The target is an acetyltransferase from Streptococcus.

Target sequence: MFTIRKANLDDIRAIQEVCSQTWQATYHDIYTTAYIDRVIDEHYNLERLKQDVLENSSFWNGYWVAEKEGEILGCIAGGMDEKEHANVYVLYISPKAQRQGAGHLLLKTLTDYQKMHFNAKEQWVSVAEDNTIGIPFYEKEGFILDHILDNSHDNAEARDLQYKRDI

Starting binder sequence: QSENYTEEELREIFREGARIFKEVREEFYERHGSLDDEDEFRDDFVDALQEEYPDLSDDIAYQFFRILQFYYLH

In silico complex, binder last:
Amino acid sequence: MFTIRKANLDDIRAIQEVCSQTWQATYHDIYTTAYIDRVIDEHYNLERLKQDVLENSSFWNGYWVAEKEGEILGCIAGGMDEKEHANVYVLYISPKAQRQGAGHLLLKTLTDYQKMHFNAKEQWVSVAEDNTIGIPFYEKEGFILDHILDNSHDNAEARDLQYKRDI
Amino acid sequence: QSENYTEEELREIFREGARIFKEVREEFYERHGSLDDEDEFRDDFVDALQEEYPDLSDDIAYQFFRILQFYYLH
């Protein structure tokens, strides 16, 4: 149903829209509107996305997108860290496409890439404590809570759950 | 600008960059009360990293800043 592929520059407006919609839908009860707007403007503006789509290193693996009938409905990005752990930094599915398997397919694609190219053995993700959509998804994918970090954002004081899995 | 770092050396610089990022972030919060001025926060990080690695290019230092922002974002 969904096709998963590496993103290219024609996708950056669609990625921006998916990330913006998903941040607003997921985090509106966790963070202030001002903080959400700042993150979208800083991390998902078109100039940043151009750089992040083109970059391909061990530390940043680019973006993959989930496409259905010509529409981009999800995206994923990650990279290896200084401890040689794989990380999932971005995984967002448009609200209208959630619960249709796109998240699993995106995660599998990034995970297979990280295993193949960097011999990754464990994978990490940070999830906001009150992210009621993300937590069940990652737990179903075999992630287990390792520890909690206090995250003192200006307007939220939300804690971040550090999840990991063997891959 | 000539790049002299091996992949192994870049991994070490990224490791120190992660440590420096956390220190600069906390120090910036103490001075400014927020991270709202991303350009100044980025410049503080890049300055600190290049103090330890003077031959590191601006492009790589900015790349590390962007990745580390995601690492400490949700």
């Amino acid at each position: 149903m969904f096709t998963i592929r590496k993103a290219n520059l024609d996708d950056i407006r669609a990625i921006q829209e998916v990330c913006s919609q998903t941040w607003q839908a997921t985090y509106h009860d966790i963070y202030t509107t001002a903080y959400i707007d700042r993150v979208i403007d800083e991390h998902y503006n078109l100039e940043r996305l151009k750089q992040d789509v083109l970059e391909n290193s061990s530390f940043w693996n680019g973006y993959w997108v989930a496409e259905k009938e010509g529409e981009i409905l999800g995206c994923i990005a990650g990279g290896m860290d200084e401890k040689e752990h794989a990380n999932v930094y971005v995984l967002y599915i448009s609200p209208k496409a959630q619960r249709q398997g796109a998240g699993h397919l995106l995660l599998k694609t990034l995970t297979d890439y990280q295993k193949m190219h960097f011999n990754a053995k464990e994978q990490w993700v940070s999830v906001a404590e009150d992210n009621t959509i993300g937590i069940p998804f990652y737990e179903k994918e075999g992630f287990i809570l390792d520890h909690i970090l206090d995250n003192s954002h200006d307007n939220a004081e939300a804690r971040d759950l550090q999840y990991k899995r063997d891959i | 600008q000539s790049e002299n770092y091996t992949e192994e050396e870049l991994r070490e610089i990224f490791r120190e960059g992660a440590r420096i990022f956390k220190e600069v972030r906390e120090e910036f919060y103490e001075r400014h009360g927020s991270l709202d001025d991303e350009d100044e926060f980025r410049d503080d990080f890049v300055d600190a990293l290049q103090e330890e690695y003077p031959d590191l290019s601006d492009d790589i230092a900015y790349q590390f800043f962007r990745i580390l922002q995601f690492y400490y974002l949700h």

All structures and changes in binding described here come from computer prediction, not from laboratory measurement.

The first step is F to W at position 70, in the binder's third helix. With this edit, the predicted affinity falls. F70 nestles among the target's H43, Y44, W60, Y89 and V90, whereas the W70 design has no reliably modelled binding position. The larger indole ring may fit this mostly aromatic pocket poorly. The starting design remains the current lead.

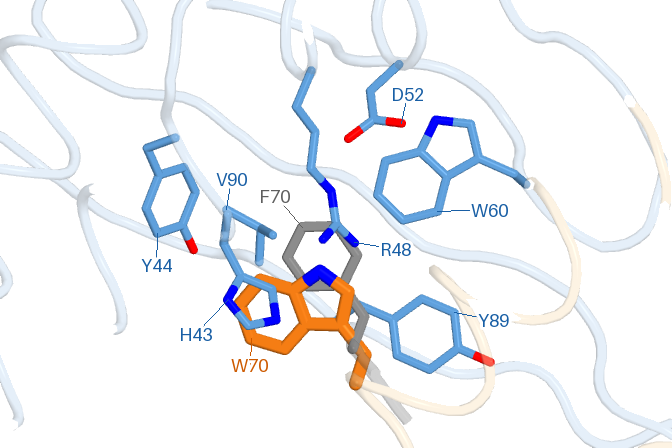
F to W at position 70 near the target's H43, Y44, W60, Y89 and V90, with the old side chain gray, the new one orange and target residues blue. The close-ups each come from a single predicted structure, whose polar contacts are dashed; the discussion ignores those that don't recur across predictions.

According to the prediction, L to M at position 73 makes the binder no better or worse at holding the target. From the binder's tail, L73 touches the target's W23, V39 and H43, while methionine only grazes its Y35. The binder's H74 also loses the target's Y31, though its R11 gains the target's E82. These shifts have little net effect, and leucine stays.

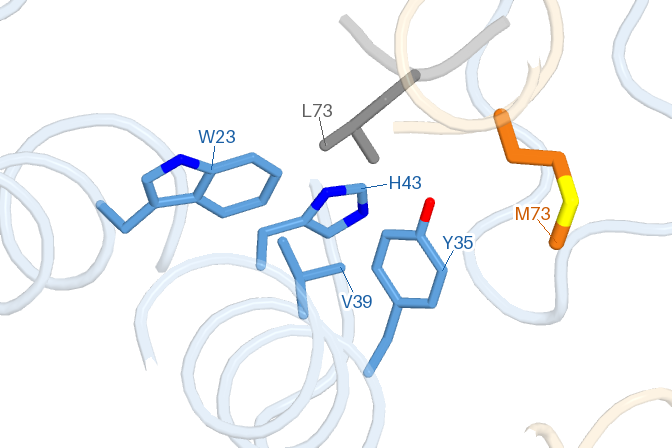
L to M at position 73, with the target's W23, Y35, V39 and H43.

L to F at position 35, in a binder loop, is predicted to give tighter binding than the current lead. Leucine just brushes the target's R38, and phenylalanine is similarly distant from its E42 and D154. Elsewhere, the binder's Y71 gains a hydrogen bond to the backbone of the target's E82. Such faint local contacts do not explain the gain, which may be indirect. F35 is carried forward.

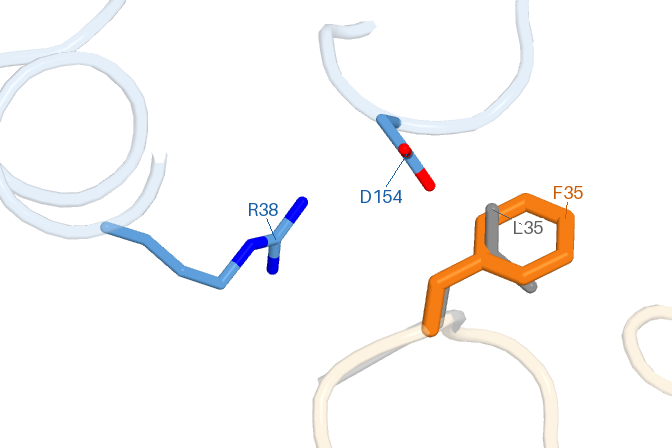
L to F at position 35, with the target's R38 and D154.

The next step pairs F to L at position 70 with Y to F at position 71, and the computed consequence is a large loss in binding. In the current lead, F70 meets the target's W60, Y89 and V90; leucine reaches only W60. Without its hydroxyl, residue 71 gives up hydrogen bonds to the target's E82 and lies against its L149 and Q162 instead. An underfilled pocket and lost polar contacts are both plausible causes, but the pairing cannot separate them. Neither edit is kept.

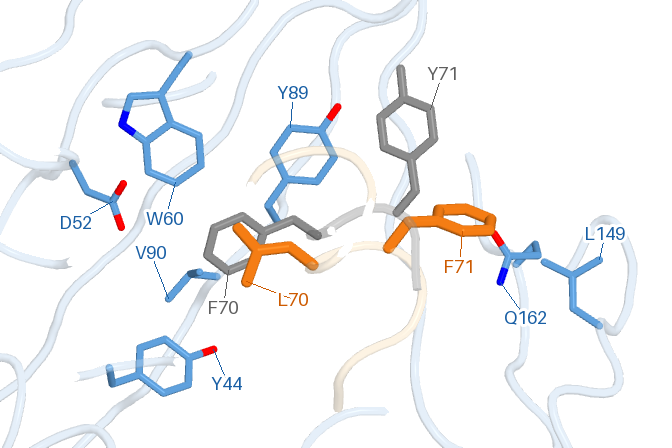
F to L at position 70 and Y to F at position 71, with target residues including W60, Y89, V90, L149 and Q162.

With Q to L at position 63 and L to I at position 73, the modelled affinity rises. In the third helix, L63 still rests against the target's E55 but cannot form glutamine's hydrogen bond. I73 retains leucine's partners on the target, W23, V39 and H43. The binder's L10, I67 and Y72 gain contacts with the target's F59, Y89 and N151, respectively. Better overall packing may be responsible, though neither edit can be credited alone. Both enter the current lead.

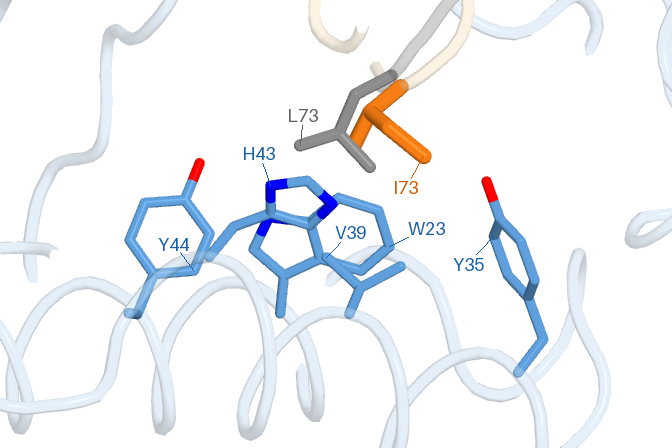
L to I at position 73, with the target's W23, Y35, V39, H43 and Y44.

The prediction for Y to V at position 72, at the end of the third helix, is an essentially unchanged hold on the target. Tyrosine leans on the target's N151, whereas valine scarcely reaches its Y35. The binder's Y71 exchanges a hydrogen bond to the target's E82 for one to its Y89. The ring at 72 seems dispensable, but the current lead keeps it.

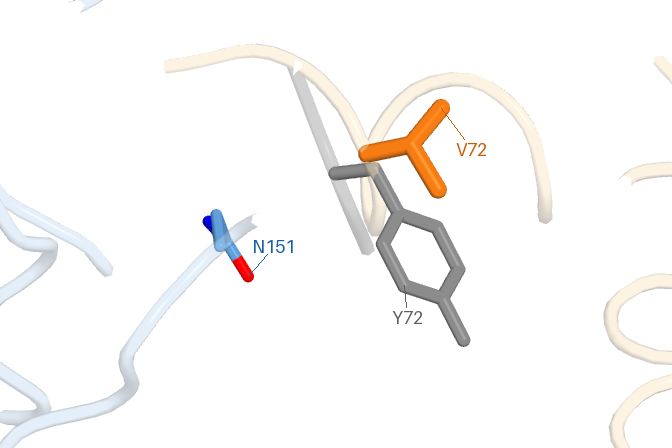
Y to V at position 72, with the target's N151.

Y to K at position 71 is probably indistinguishable from the current lead in modelled binding. Tyrosine hydrogen-bonds to the target's E82 and touches its Y89. Lysine gives up Y89 but forms a salt bridge with E82, suggesting that either polar group can serve this acidic neighbor. Y71 is retained.

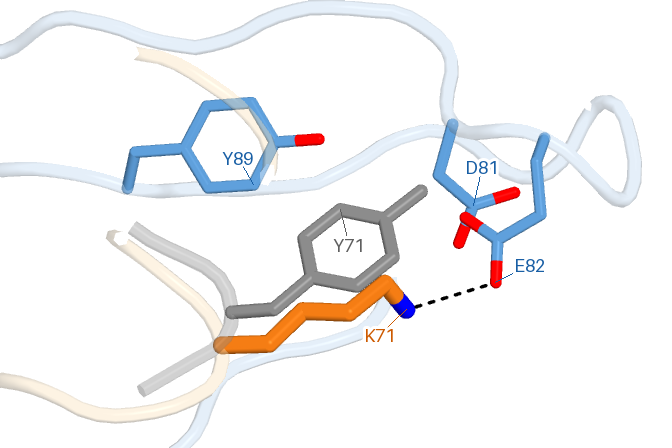
Y to K at position 71, with the target's D81, E82 and Y89.

For A to V at position 18, in the first helix, the computed result is a gain in binding. Both side chains touch the target's E82. The new contacts lie elsewhere: the binder's R15 hydrogen-bonds to the backbone of that glutamate, and its E26 to the target's H153. The extra bulk may adjust how the helix sits, although this is uncertain. V18 joins the current lead.

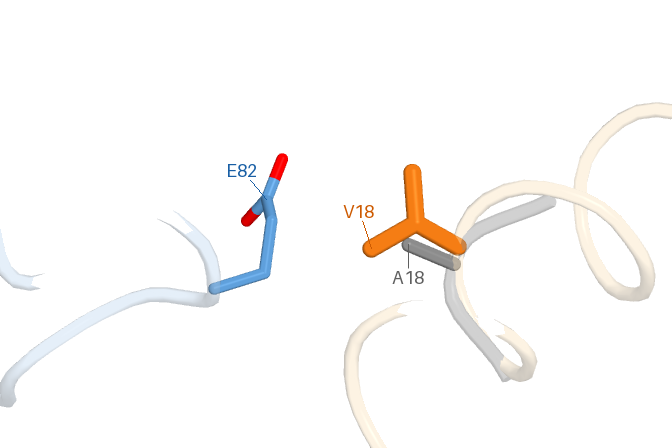
A to V at position 18, with the target's E82.

With F to W at position 70, now made in the current lead, the expected affinity falls. Tryptophan keeps phenylalanine's contacts with the target's W60, Y89 and V90 and adds H43 and Y44. However, the binder's H74 loses hydrogen bonds to the target's Y27 and S126, and its Y72 leaves the target's N151. The bigger ring may displace its neighbors, so touching more of the pocket need not help. F70 stays.

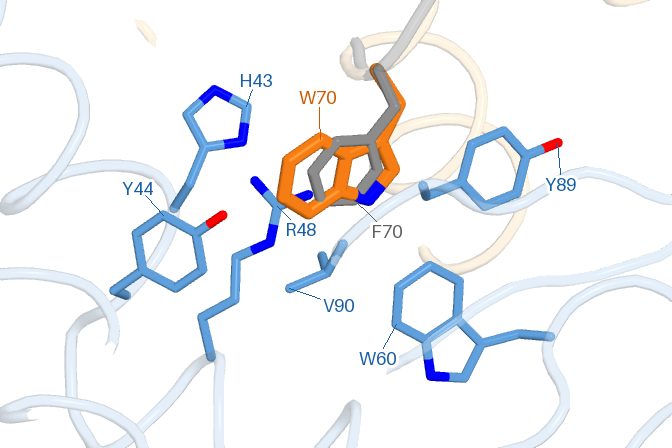
F to W at position 70, with target residues including H43, Y44, W60, Y89 and V90.

According to the prediction, F to A at position 64 together with Q to L at position 69 makes the binder far worse at holding the target. Both lie in the third helix, where F64 meets the target's F59, and Q69 touches its H43 and hydrogen-bonds to its R48. Alanine removes a ring and leucine removes an amide, and no dependable arrangement of the complex emerges. Either edit could be responsible, and both are dropped.

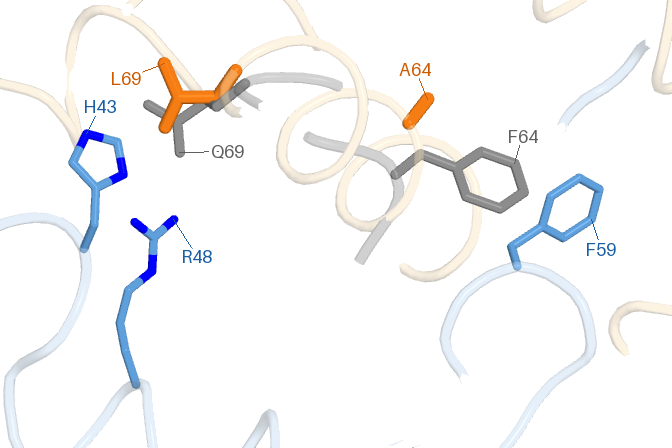
F to A at position 64 and Q to L at position 69, with the target's H43, R48 and F59.

I to V at position 67, also in the third helix, gives a design that is expected to bind more tightly than the current lead. Valine is one carbon smaller yet reaches the same target aromatics, F59, W60 and Y89. It may fit among them more comfortably, but the contacts alone do not account for the gain, since some are lost elsewhere. V67 is carried forward.

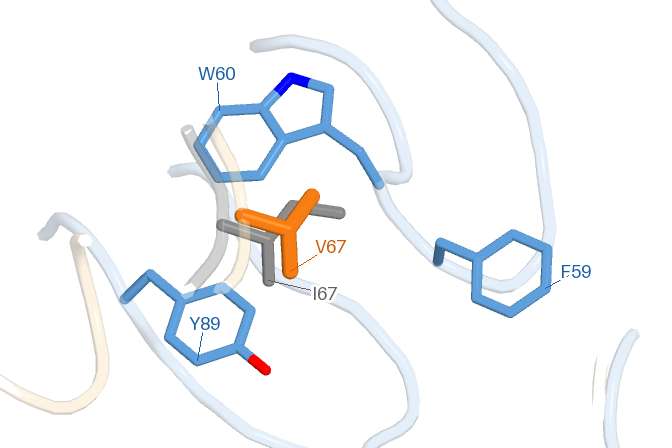
I to V at position 67, with the target's F59, W60 and Y89.

Q to K at position 69 brings a large predicted loss in binding. Lysine stays against the target's H43 and forms a salt bridge with its E42, but glutamine's hydrogen bond to the target's R48 disappears. So does the binder's R66 backbone bond to that arginine. A positive side chain probably suits R48 less well than a neutral amide that can accept its hydrogen bond. Q69 remains.

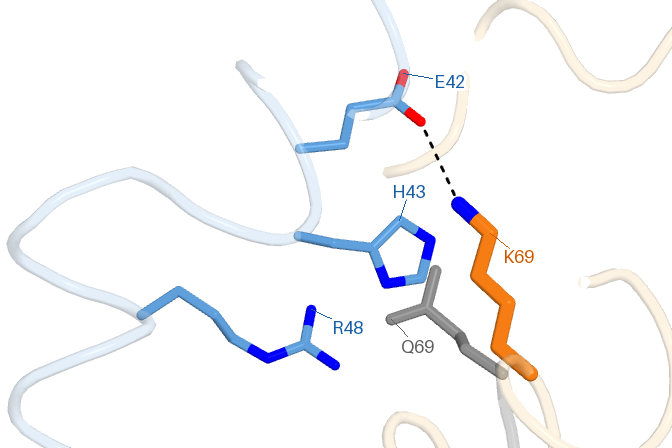
Q to K at position 69, with the target's E42, H43 and R48.

With F to V at position 14, in the first helix, the computed affinity falls sharply. F14 spans the target's F59, D81 and E82, and the valine design cannot be placed on the target with confidence. The short side chain presumably fails to cover this patch. The current lead keeps F14.

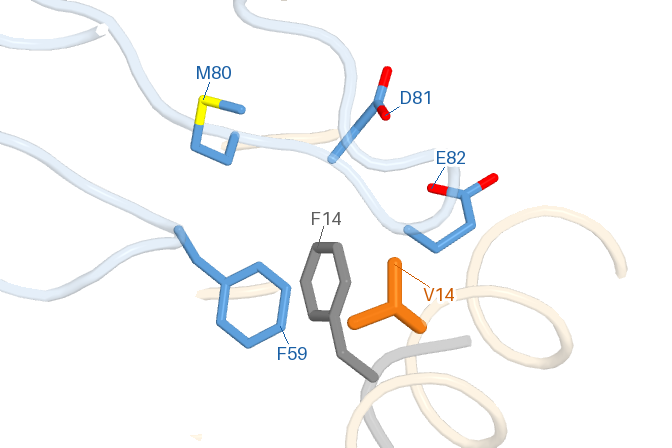
F to V at position 14, with the target's F59, M80, D81 and E82.

Reversing the earlier edit, V to A at position 18 is predicted to leave the binder's hold about the same. Contact with the target's E82 persists, and the binder's Y71 gains contacts with the target's D81 and the E82 backbone. Valine's earlier advantage therefore seems marginal or dependent on the surrounding sequence. V18 is nevertheless kept.

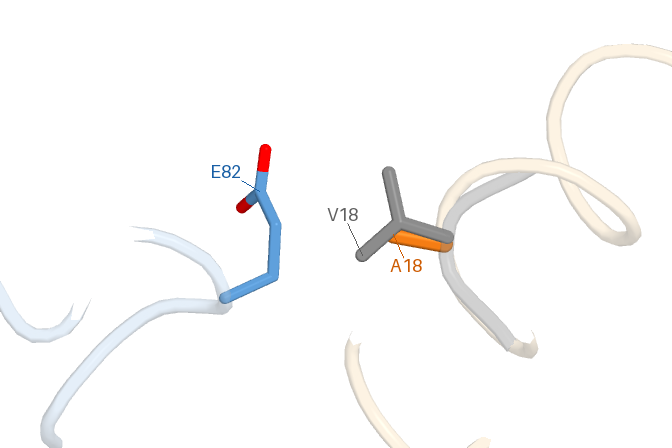
V to A at position 18, with the target's E82.

F to P at position 64 gives a design that is predicted to bind far more loosely than the current lead. Phenylalanine's contact with the target's F59 vanishes, and proline finds no stable partner. Lacking a backbone NH, proline may also distort the third helix. The missing ring is shared with the earlier design carrying A64, which suggests, without proving, that it matters. The edit is discarded.

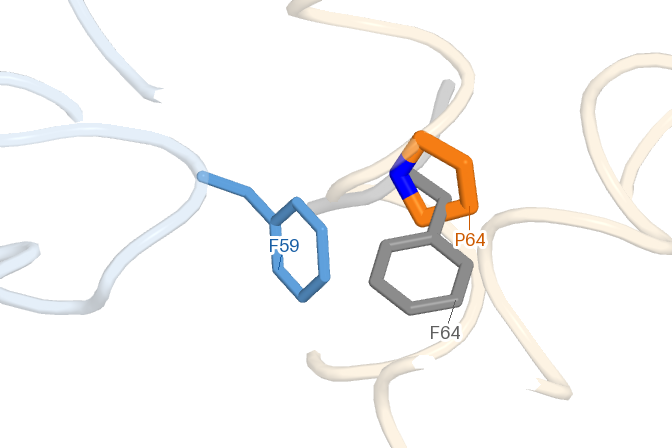
F to P at position 64, with the target's F59.

The best design overall carries V18, F35, L63, V67 and I73. It has a confidently modelled interface and is predicted to bind far better than the start.

Final binder sequence: QSENYTEEELREIFREGVRIFKEVREEFYERHGSFDDEDEFRDDFVDALQEEYPDLSDDIAYLFFRVLQFYYIH

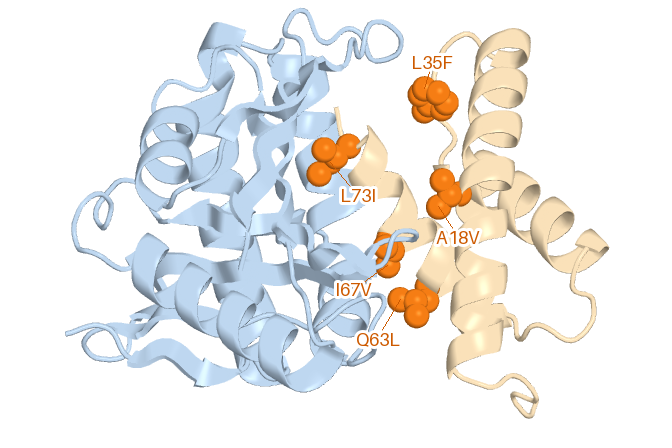
The final complex, with the target pale blue, the binder pale orange and side chains that differ from the start as orange spheres.

The predictions favor a binder that covers the target's aromatic F59, W60 and Y89 with nonpolar side chains of suitable size. On the binder, that means phenylalanine at 14, 70 and probably 64, with a compact valine at 67. Position 69 favors a neutral amide facing the target's R48, while tyrosine or lysine at 71 can pair with the target's E82. Phenylalanine is preferred at 35, where it finally rests against the target's H153 and D154, and L63 with I73 is favored as a pair. Positions 18 and 72 appear more tolerant. The edits to avoid are valine at 14, proline at 64, lysine at 69 and tryptophan at 70, along with the combinations of A64 with L69 and L70 with F71.